Mutational analysis of a nanobody designed against Arabidopsis TCHQD

Target, glutathione S-transferase TCHQD from Arabidopsis thaliana: MQLYHHPYSIDSQRVRLALEEKGIDYTSYHVNPITGKHMDPSFFRMNPNAKLPVFRNGSHIILDTIEIIEYLERIAEVSSGIEDATFNREVVEWMRKIREWESKLFTLAHIPDNRRLYVSKFLRMVVIARMAESPDLASAYHRKLREAYDTEDKLKDPGALRRSKDHLLRLLDEVETKLEGTTYLAGNEFSMADVMLIPVLARLSLLDLEEEYISSRKNLAEYWALVRRRPSYKKVIGRYFNGWRKYATLVKTWMFVRVRSLLRKY

Starting nanobody (VHH), numbered sequentially along the chain: QVQLQESGGGLVQPGGSLRLSCAASGFTFSNYAMSWVRQAPGEGREWVSSISGSGGYTYYADSVKGRFTIARDNVKNTLYLLMDSLKSDDTAVYYCARDYRYSGDYSEYFDYWGQGTQVTVSS

Predicted starting complex, target first:
């Protein structure tokens, strides 16, 4: 089983948490979307939306996060003969609800405009170069270019940003209420609902927003402390939130983008 | 409000073809697996086919495998069933059903149903 992902991608973290919690072995391939590697023609042909993660098991390619998790649930059920927790209605309803919050706009709104615009310009130049190199994919690359401009327009819309924040607040309030009666999101045992939520909380931690969104909610704060002790969390997320590893990743990514822009070699 | 509306049923001769459609509204269509379920006169409901929310996986009952094709258009919020090589045994009311799960294997976890469309296969 193979996973193309990035350690700081929310959906990548969701799939990796599911894999680790189920004890499923996989081969990890890192793809850094800021460097434009996800736009390479070979990757784009396999994944025309250029989104992470990409899961592969032999000839099976699965692109959707919840579809991947439900596939992993089915594999674990067949192997063990244990009833599939994904078929639990409450777990599935939480997974769907948590996915509906769009983290991309929220995350980009917390990045300085000059840095964000510099990277955005670089990625647009990468897309243009790939269109020239692969005319058979030109229509799909043009779609990605249009999506990049649409995202920039949304970032200038205060209403869109406010709606994303309000959605997150409502989600976290609902989680806070649920956790009053249970240890984990869908009951007293860890489930795939928690796998969907933990990377959201980790993103808030990465953005230095824990106090505003997590610590202000007593039950959520206790939950966040509990789930960070899990071996799966430590391996998938905690390992990459180490200051030196985070700093090294930032420096390497920024240097790559700067050097390629200066050399005009996209 | 969740709404599912089937169409495309009718009278067809054995060996003929039909395409059923199901227009979905009131929910995020791509987040749900969808299924076709049929009910012949005097019989219980029989699962026919399912498709995952993304459309990446399809499942078929043995009685229709190789003859029926399920598809979805997540832009138009529409589910399809292409029926080829129709037999008299395929005569039934065909229902569109929403699975509360995303993957939509052949399980029976349906929370919303359409009103059905009649398919009649007779000479």
């Amino acid at each position: 089983m193979q996973l193309y992902h990035h350690p700081y991608s929310i959906d990548s973290q969701r799939v990796r948490l599911a894999l680790e919690e189920k004890g499923i072995d996989y081969t990890s391939y890192h793809v850094n979307p800021i460097t434009g590697k996800h736009m390479d023609p070979s990757f784009f042909r396999m994944n025309p939306n250029a989104k992470l993660p990409v899961f592969r098991n032999g000839s099976h390619i699965i692109l959707d996060t919840i579809e991947i998790i439900e596939y992993l649930e089915r594999i674990a059920e067949v192997s063990s003969g244990i009833e599939d927790a994904t078929f639990n209605r409450e777990v599935v309803e939480w997974m769907r609800k948590i996915r509906e919050w769009e983290s991309k706009l929220f995350t980009l709104a917390h990045i300085p405009d000059n840095r964000r615009l510099y990277v955005s310009k670089f990625l647009r130049m990468v897309v243009i170069a790939r269109m020239a190199e692969s005319p058979d994919l030109a229509s799909a690359y043009h779609r990605k270019l249009r999506e990049a401009y649409d995202t920039e327009d949304k970032l200038k819309d205060p209403g869109a940003l406010r709606r994303s924040k309000d959605h997150l607040l409502r989600l976290l309030d609902e989680v806070e209420t649920k956790l009053e009666g249970t240890t984990y999101l869908a009951g007293n045992e860890f489930s795939m609902a928690d796998v969907m939520l933990i990377p959201v909380l980790a993103r808030l931690s990465l953005l230095d927003l824990e106090e505003e969104y997590i610590s202000s909610r007593k039950n959520l704060a206790e939950y966040w402390a509990l789930v960070r002790r899990r071996p799966s969390y430590k391996k998938v997320i905690g390992r990459y939130f180490n200051g030196w590893r985070k700093y090294a990743t930032l420096v390497k990514t920024w240097m790559f983008v700067r050097v390629r822009s200066l050399l005009r070699k996209y | 409000q969740v709404q599912l509306q089937e169409s495309g049923g009718g009278l067809v001769q054995p060996g003929g073809s039909l395409r059923l459609s199901c227009a979905a509204s009131g929910f995020t269509f791509s987040n749900y697996a969808m299924s076709w379920v049929r009910q012949a006169p005097g019989e219980g409901r029989e699962w026919v086919s399912s498709i995952s929310g993304s459309g990446g996986y399809t499942y078929y009952a043995d009685s229709v495998k190789g003859r029926f094709t399920i598809a979805r258009d997540n832009v138009k919020n529409t589910l399809y069933l292409l029926m080829d090589s129709l037999k008299s045994d395929d005569t039934a009311v065909y229902y569109c059903a929403r699975d509360y799960r995303y993957s939509g294997d052949y399980s029976e976890y349906f929370d919303y149903w359409g009103q059905g469309t009649q398919v009649t296969v007779s000479s």

All structures and outcomes described here are computational predictions, and real binding may differ.

Step 1. The starting nanobody receives N31S in CDR1, Y57S in CDR2, and D105S and S107R in CDR3. It has no reliable placement on the target, so the old residues have no assignable contacts. The set is computed to be favorable and becomes the running best. Placement stays uncertain, and contacts cannot explain the gain.

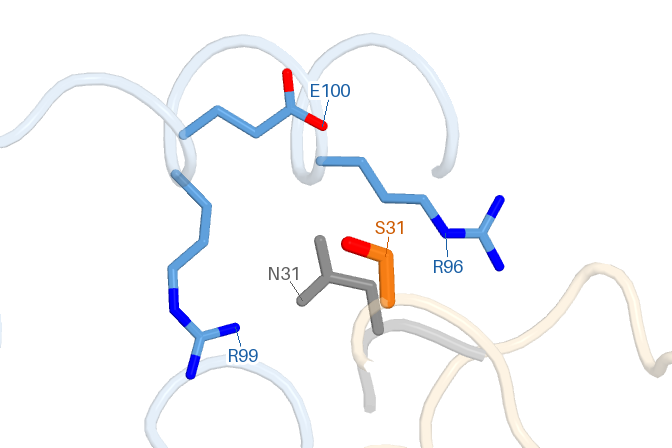
N31S near target R96, R99 and E100, with the old side chain in gray, the new one in orange and target residues in blue. These views use one predicted model apiece and draw its polar contacts as dashes; the text follows the consensus of the predictions, so the two can differ.

Step 2. S57Y restores the CDR2 tyrosine and R107D reverses a CDR3 charge; neither old residue has known partners. This pair is computed to be unfavorable and is dropped. No dependable binding mode emerges to show which mutation is responsible.

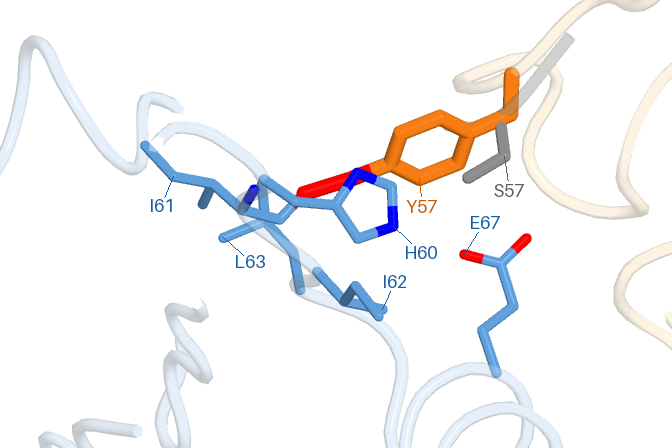
S57Y with target H60, I62 and E67.

Step 3. R107D is paired with Y109W, which enlarges a CDR3 aromatic. Earlier contacts are undefined at both sites. The computed effect is unfavorable, and the running best stands. The variant also lacks a settled position, leaving no structural explanation.

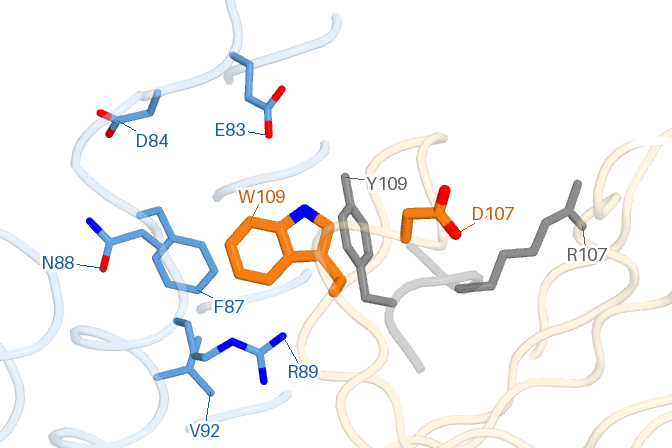
Y109W and R107D with target E83, D84, F87 and R89.

Step 4. S54H, S105H and Y109E replace two serines and a tyrosine whose contacts are unknown. Together they are computed to be about neutral and are not carried forward. The two imidazoles and the added carboxylate leave the docking unresolved.

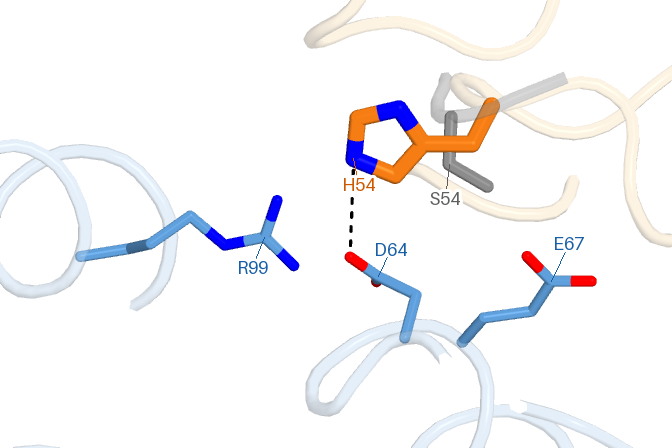
S54H with target D64, E67 and R99.

Step 5. Y102W and R107D alter two CDR3 residues with no established partners. The result is computed to be unfavorable, and both are discarded. The complex remains ill-defined, but all three variants carrying R107D have lost ground. This suggests that aspartate suits the position less well than arginine, although the mutation is not tested alone.

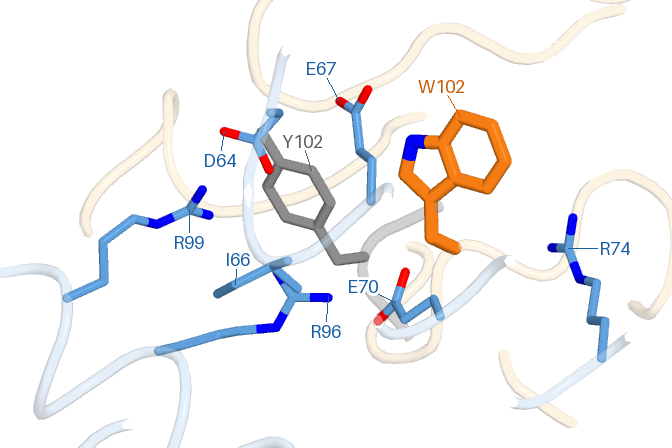
Y102W with target I66, E70, R96 and R99.

Step 6. G53S in CDR2 joins S105W, R107K and E108P in CDR3, again at positions without assignable contacts. The combination is computed to be strongly favorable and becomes the running best. The nanobody now adopts a defined position. Its S53 hydrogen-bonds to target E67 through backbone and side chain, W105 lies against target Y71 and R74, and K107 forms a salt bridge with target D84. P108 makes no lasting contact but may restrict the loop's shape. A hydroxyl facing a carboxylate and an indole beside tyrosine and arginine are plausible anchors, though no single mutation can be credited.

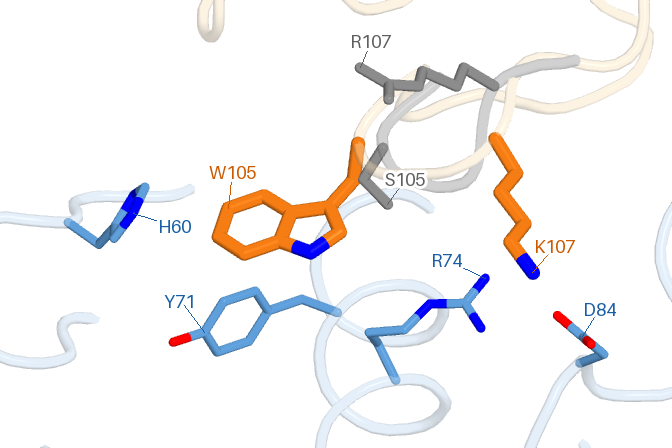
S105W and R107K with target H60, Y71, R74 and D84.

Step 7. The mutations are S54T, Y100W, W105Y and Y106W. In the running best, S54 hydrogen-bonds to target E67, while Y100 rests on target R89 and V92 and makes a backbone hydrogen bond to R96. Binder W105 touches target Y71 and R74, and binder Y106 also meets R74. The set is computed to be strongly unfavorable and is rejected. The defined binding mode disappears. Threonine's extra methyl may crowd the CDR2 turn at E67, or three simultaneous aromatic exchanges may disturb CDR3; these possibilities cannot be separated.

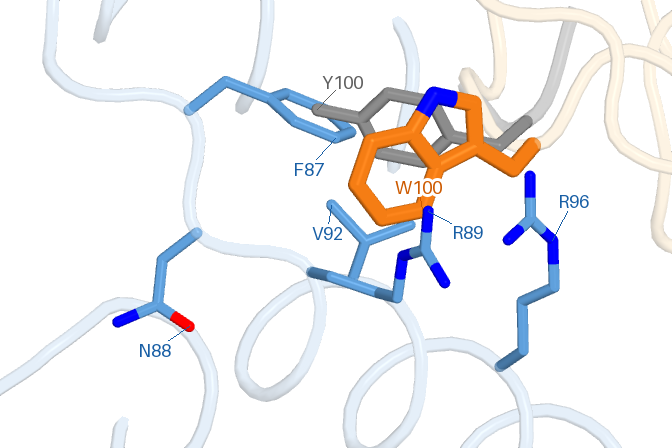
Y100W with target N88, R89, V92 and R96.

Step 8. S35N changes a CDR1 serine with no stable target contact, and W105Y shrinks the ring lying against target Y71 and R74. The computed effect is essentially neutral, so the running best is retained. N35 stays out of contact, and Y105 keeps R74 but not Y71. Binder Y106 loses R74, whereas Y100 gains a hydrogen bond to the backbone of target F87 and binder R101 settles against that residue. These gains and losses may offset one another.

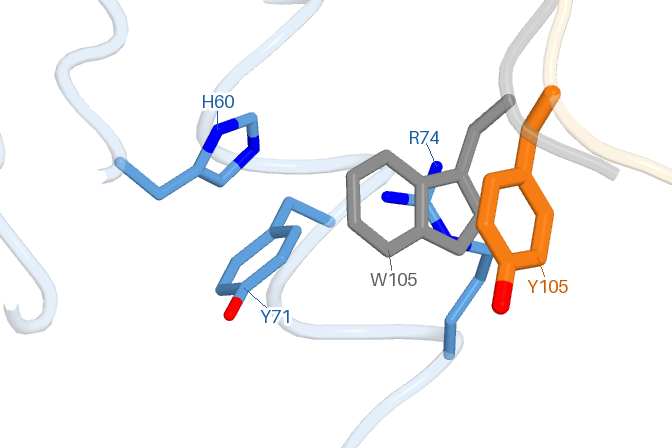
W105Y with target H60, Y71 and R74.

Step 9. W105Y, at the same contact with target Y71 and R74, is now combined with Y112S, which removes a CDR3 ring that has no persistent target partner. This pair is computed to be strongly unfavorable and is not kept. The nanobody can no longer be placed reliably. Since W105Y is tolerated in step 8, one inference is that Y112 supports the loop in this background.

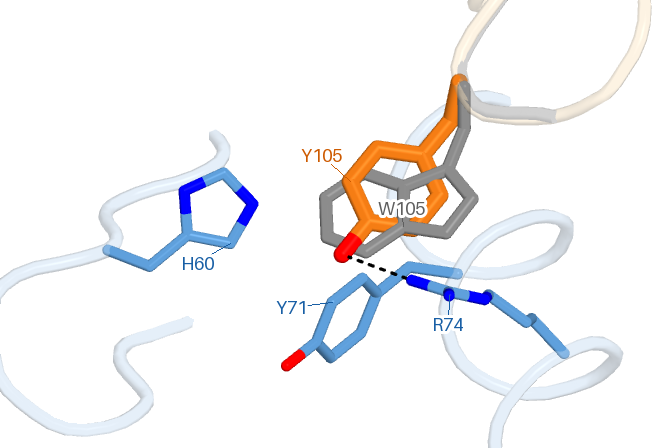
W105Y beside target H60, Y71 and R74.

Step 10. S35N and Y112S are made together, at two positions that do not consistently touch the target. The pair is computed to be probably unfavorable, and the running best is unchanged. Neither new residue engages the target, but binder Y102 loses its packing with target V92, and binder D111 loses a salt bridge to target R89. Any cost therefore appears indirect, perhaps arising from a shift in CDR3.

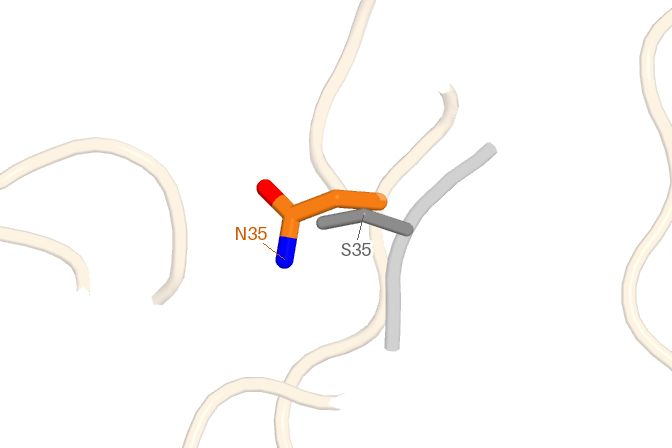
S35N, with no target residue close enough to be drawn.

Step 11. S103T accompanies W105Y. Binder S103 sits against target E70 and hydrogen-bonds to it through backbone and side chain, while W105 contacts target Y71 and R74. The outcome is computed to be unfavorable, and the pair is set aside. T103 preserves the E70 interactions and also touches target E67, binder R101 reaches E70, and Y105 retains only R74. Added contacts thus bring no net benefit. A branched side chain may fit poorly between the two glutamates, or the loss of Y71 may go uncompensated here.

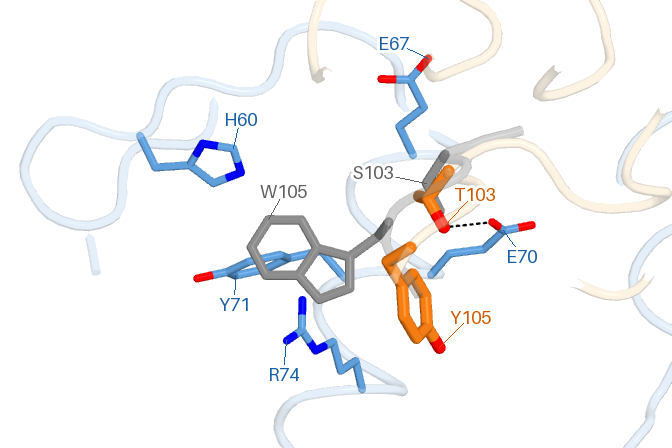
S103T and W105Y with target E67, E70, Y71 and R74.

Step 12. CDR3 receives Y100W, Y102F, W105Y and Y109E. Beforehand, Y100 contacts target R89, V92 and R96, and Y102 lies on target I66, V92 and R96 with a backbone hydrogen bond to E70. W105 meets target Y71 and R74, and Y109 only grazes target A85. The set is computed to be favorable and becomes the running best. W100 and F102 keep their predecessors' contacts and add target N88 and M95, respectively. Y105 gives up Y71 but both packs against and hydrogen-bonds to R74, while E109 has no regular partner. Elsewhere, binder R101 gains a salt bridge to target E70, and binder S54 touches target D64. The broader indole may cover more surface, and phenylalanine may suit the largely nonpolar patch, though individual contributions are unresolved. Y100W and W105Y also occur in step 7, so their value seems to depend on the accompanying mutations.

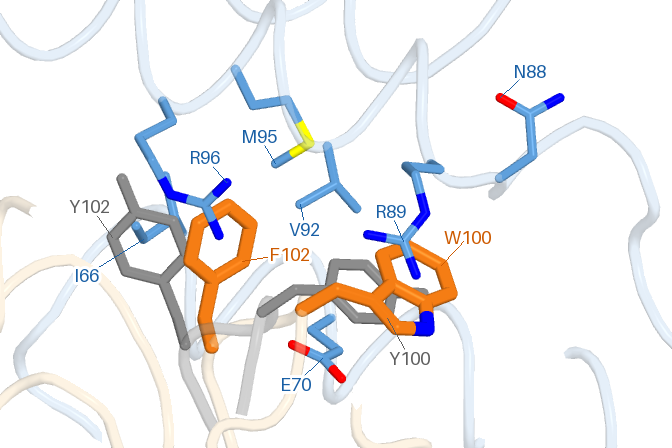
Y102F and Y100W with target I66, N88, R89, V92, M95 and R96.

Step 13. The mutations are S35N, S57T, G104N, Y106W and Y112S. Of the old residues, only Y106 holds a stable contact, lying against target R74 and E77 and hydrogen-bonding to the latter. Computed to be favorable, this variant becomes the running best. W106 spreads across target E70, E73, R74 and F87 while keeping a hydrogen bond to E77. T57 brushes target H60, and N35, N104 and S112 have no lasting partners. Binder F102 adds target R99, and Y105 gains a hydrogen bond to target H60 and a backbone one to R74. Binder S52, S54 and R101 lose packing with target E67, D64 and E70, respectively. The indole at 106, broad and still able to donate a hydrogen bond, is a plausible contributor. However, it is not isolated, and Y106W, S35N and Y112S have each appeared in less successful combinations.

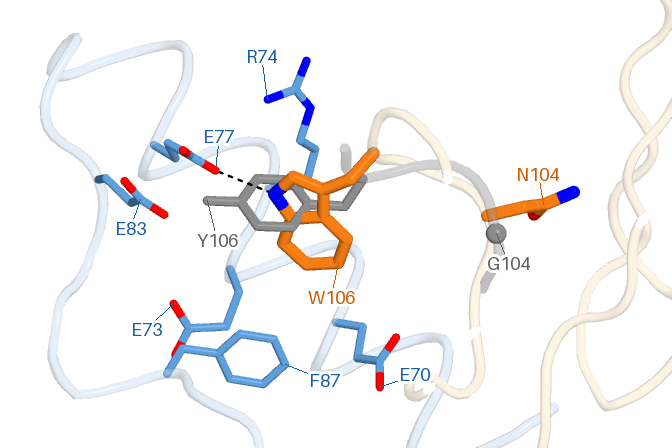
Y106W and G104N with target E70, E73, R74, E77 and F87.

Step 14. F102Y returns a hydroxyl to the ring that contacts target I66, V92, R96 and R99, and K107Y replaces a lysine that no longer has a stable target partner. The pair is computed to make little difference and is not adopted. Y102 loses R99 but keeps the other contacts, including the backbone hydrogen bond to target E70, and Y107 stays unengaged. In CDR1, Y32 gains a hydrogen bond to target R96 as T28 loses one to target E100, which may be an even trade.

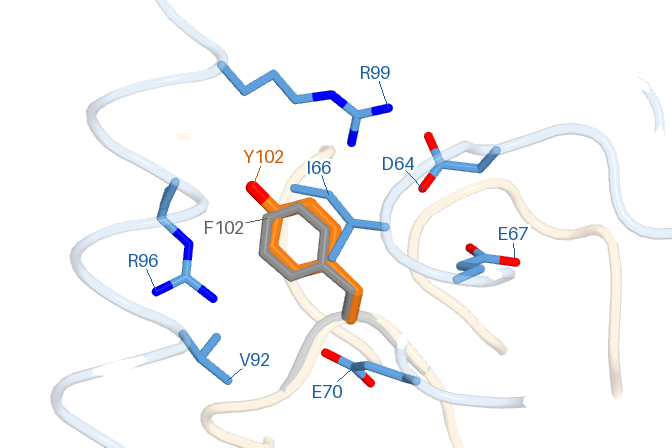
F102Y with target I66, E70, V92, R96 and R99.

The best design overall is that of step 13, which accumulates the mutations of steps 1, 6, 12 and 13. Relative to the start it is computed to be strongly favorable, and its interface is predicted with confidence.

Final nanobody: QVQLQESGGGLVQPGGSLRLSCAASGFTFSSYAMNWVRQAPGEGREWVSSISSSGGTTYYADSVKGRFTIARDNVKNTLYLLMDSLKSDDTAVYYCARDWRFSNYWKPEFDSWGQGTQVTVSS

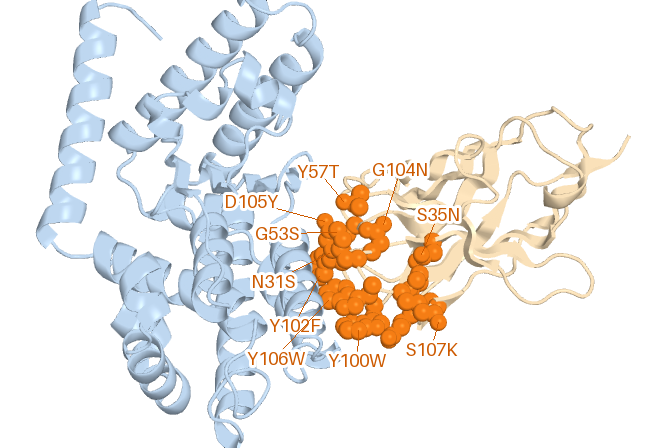
The final complex, with the target in pale blue, the binder in pale orange and side chains that differ from the start as orange spheres.

The predictions favor a binder that lays CDR3 aromatics across the target's helices. Tryptophan at 100 covers target N88, R89 and V92, and phenylalanine or tyrosine at 102 rests on I66, V92 and R96. Tyrosine or tryptophan at 105, depending on its neighbors, engages target Y71 and R74, while tryptophan at 106 spans E70, E73, R74 and F87 and bonds to E77. Small hydroxyl side chains suit the target's glutamates: binder S52, S53 and S54 at E67, S103 at E70, and T28 at E100. Binder S31 and Y32 complete the interface at target R96. On the evidence of combined mutations only, the predictions argue against aspartate at 107 and threonine at 54 or 103. They also call for caution in removing Y112 or exchanging several aromatics at once, since both fare differently according to the rest of the sequence.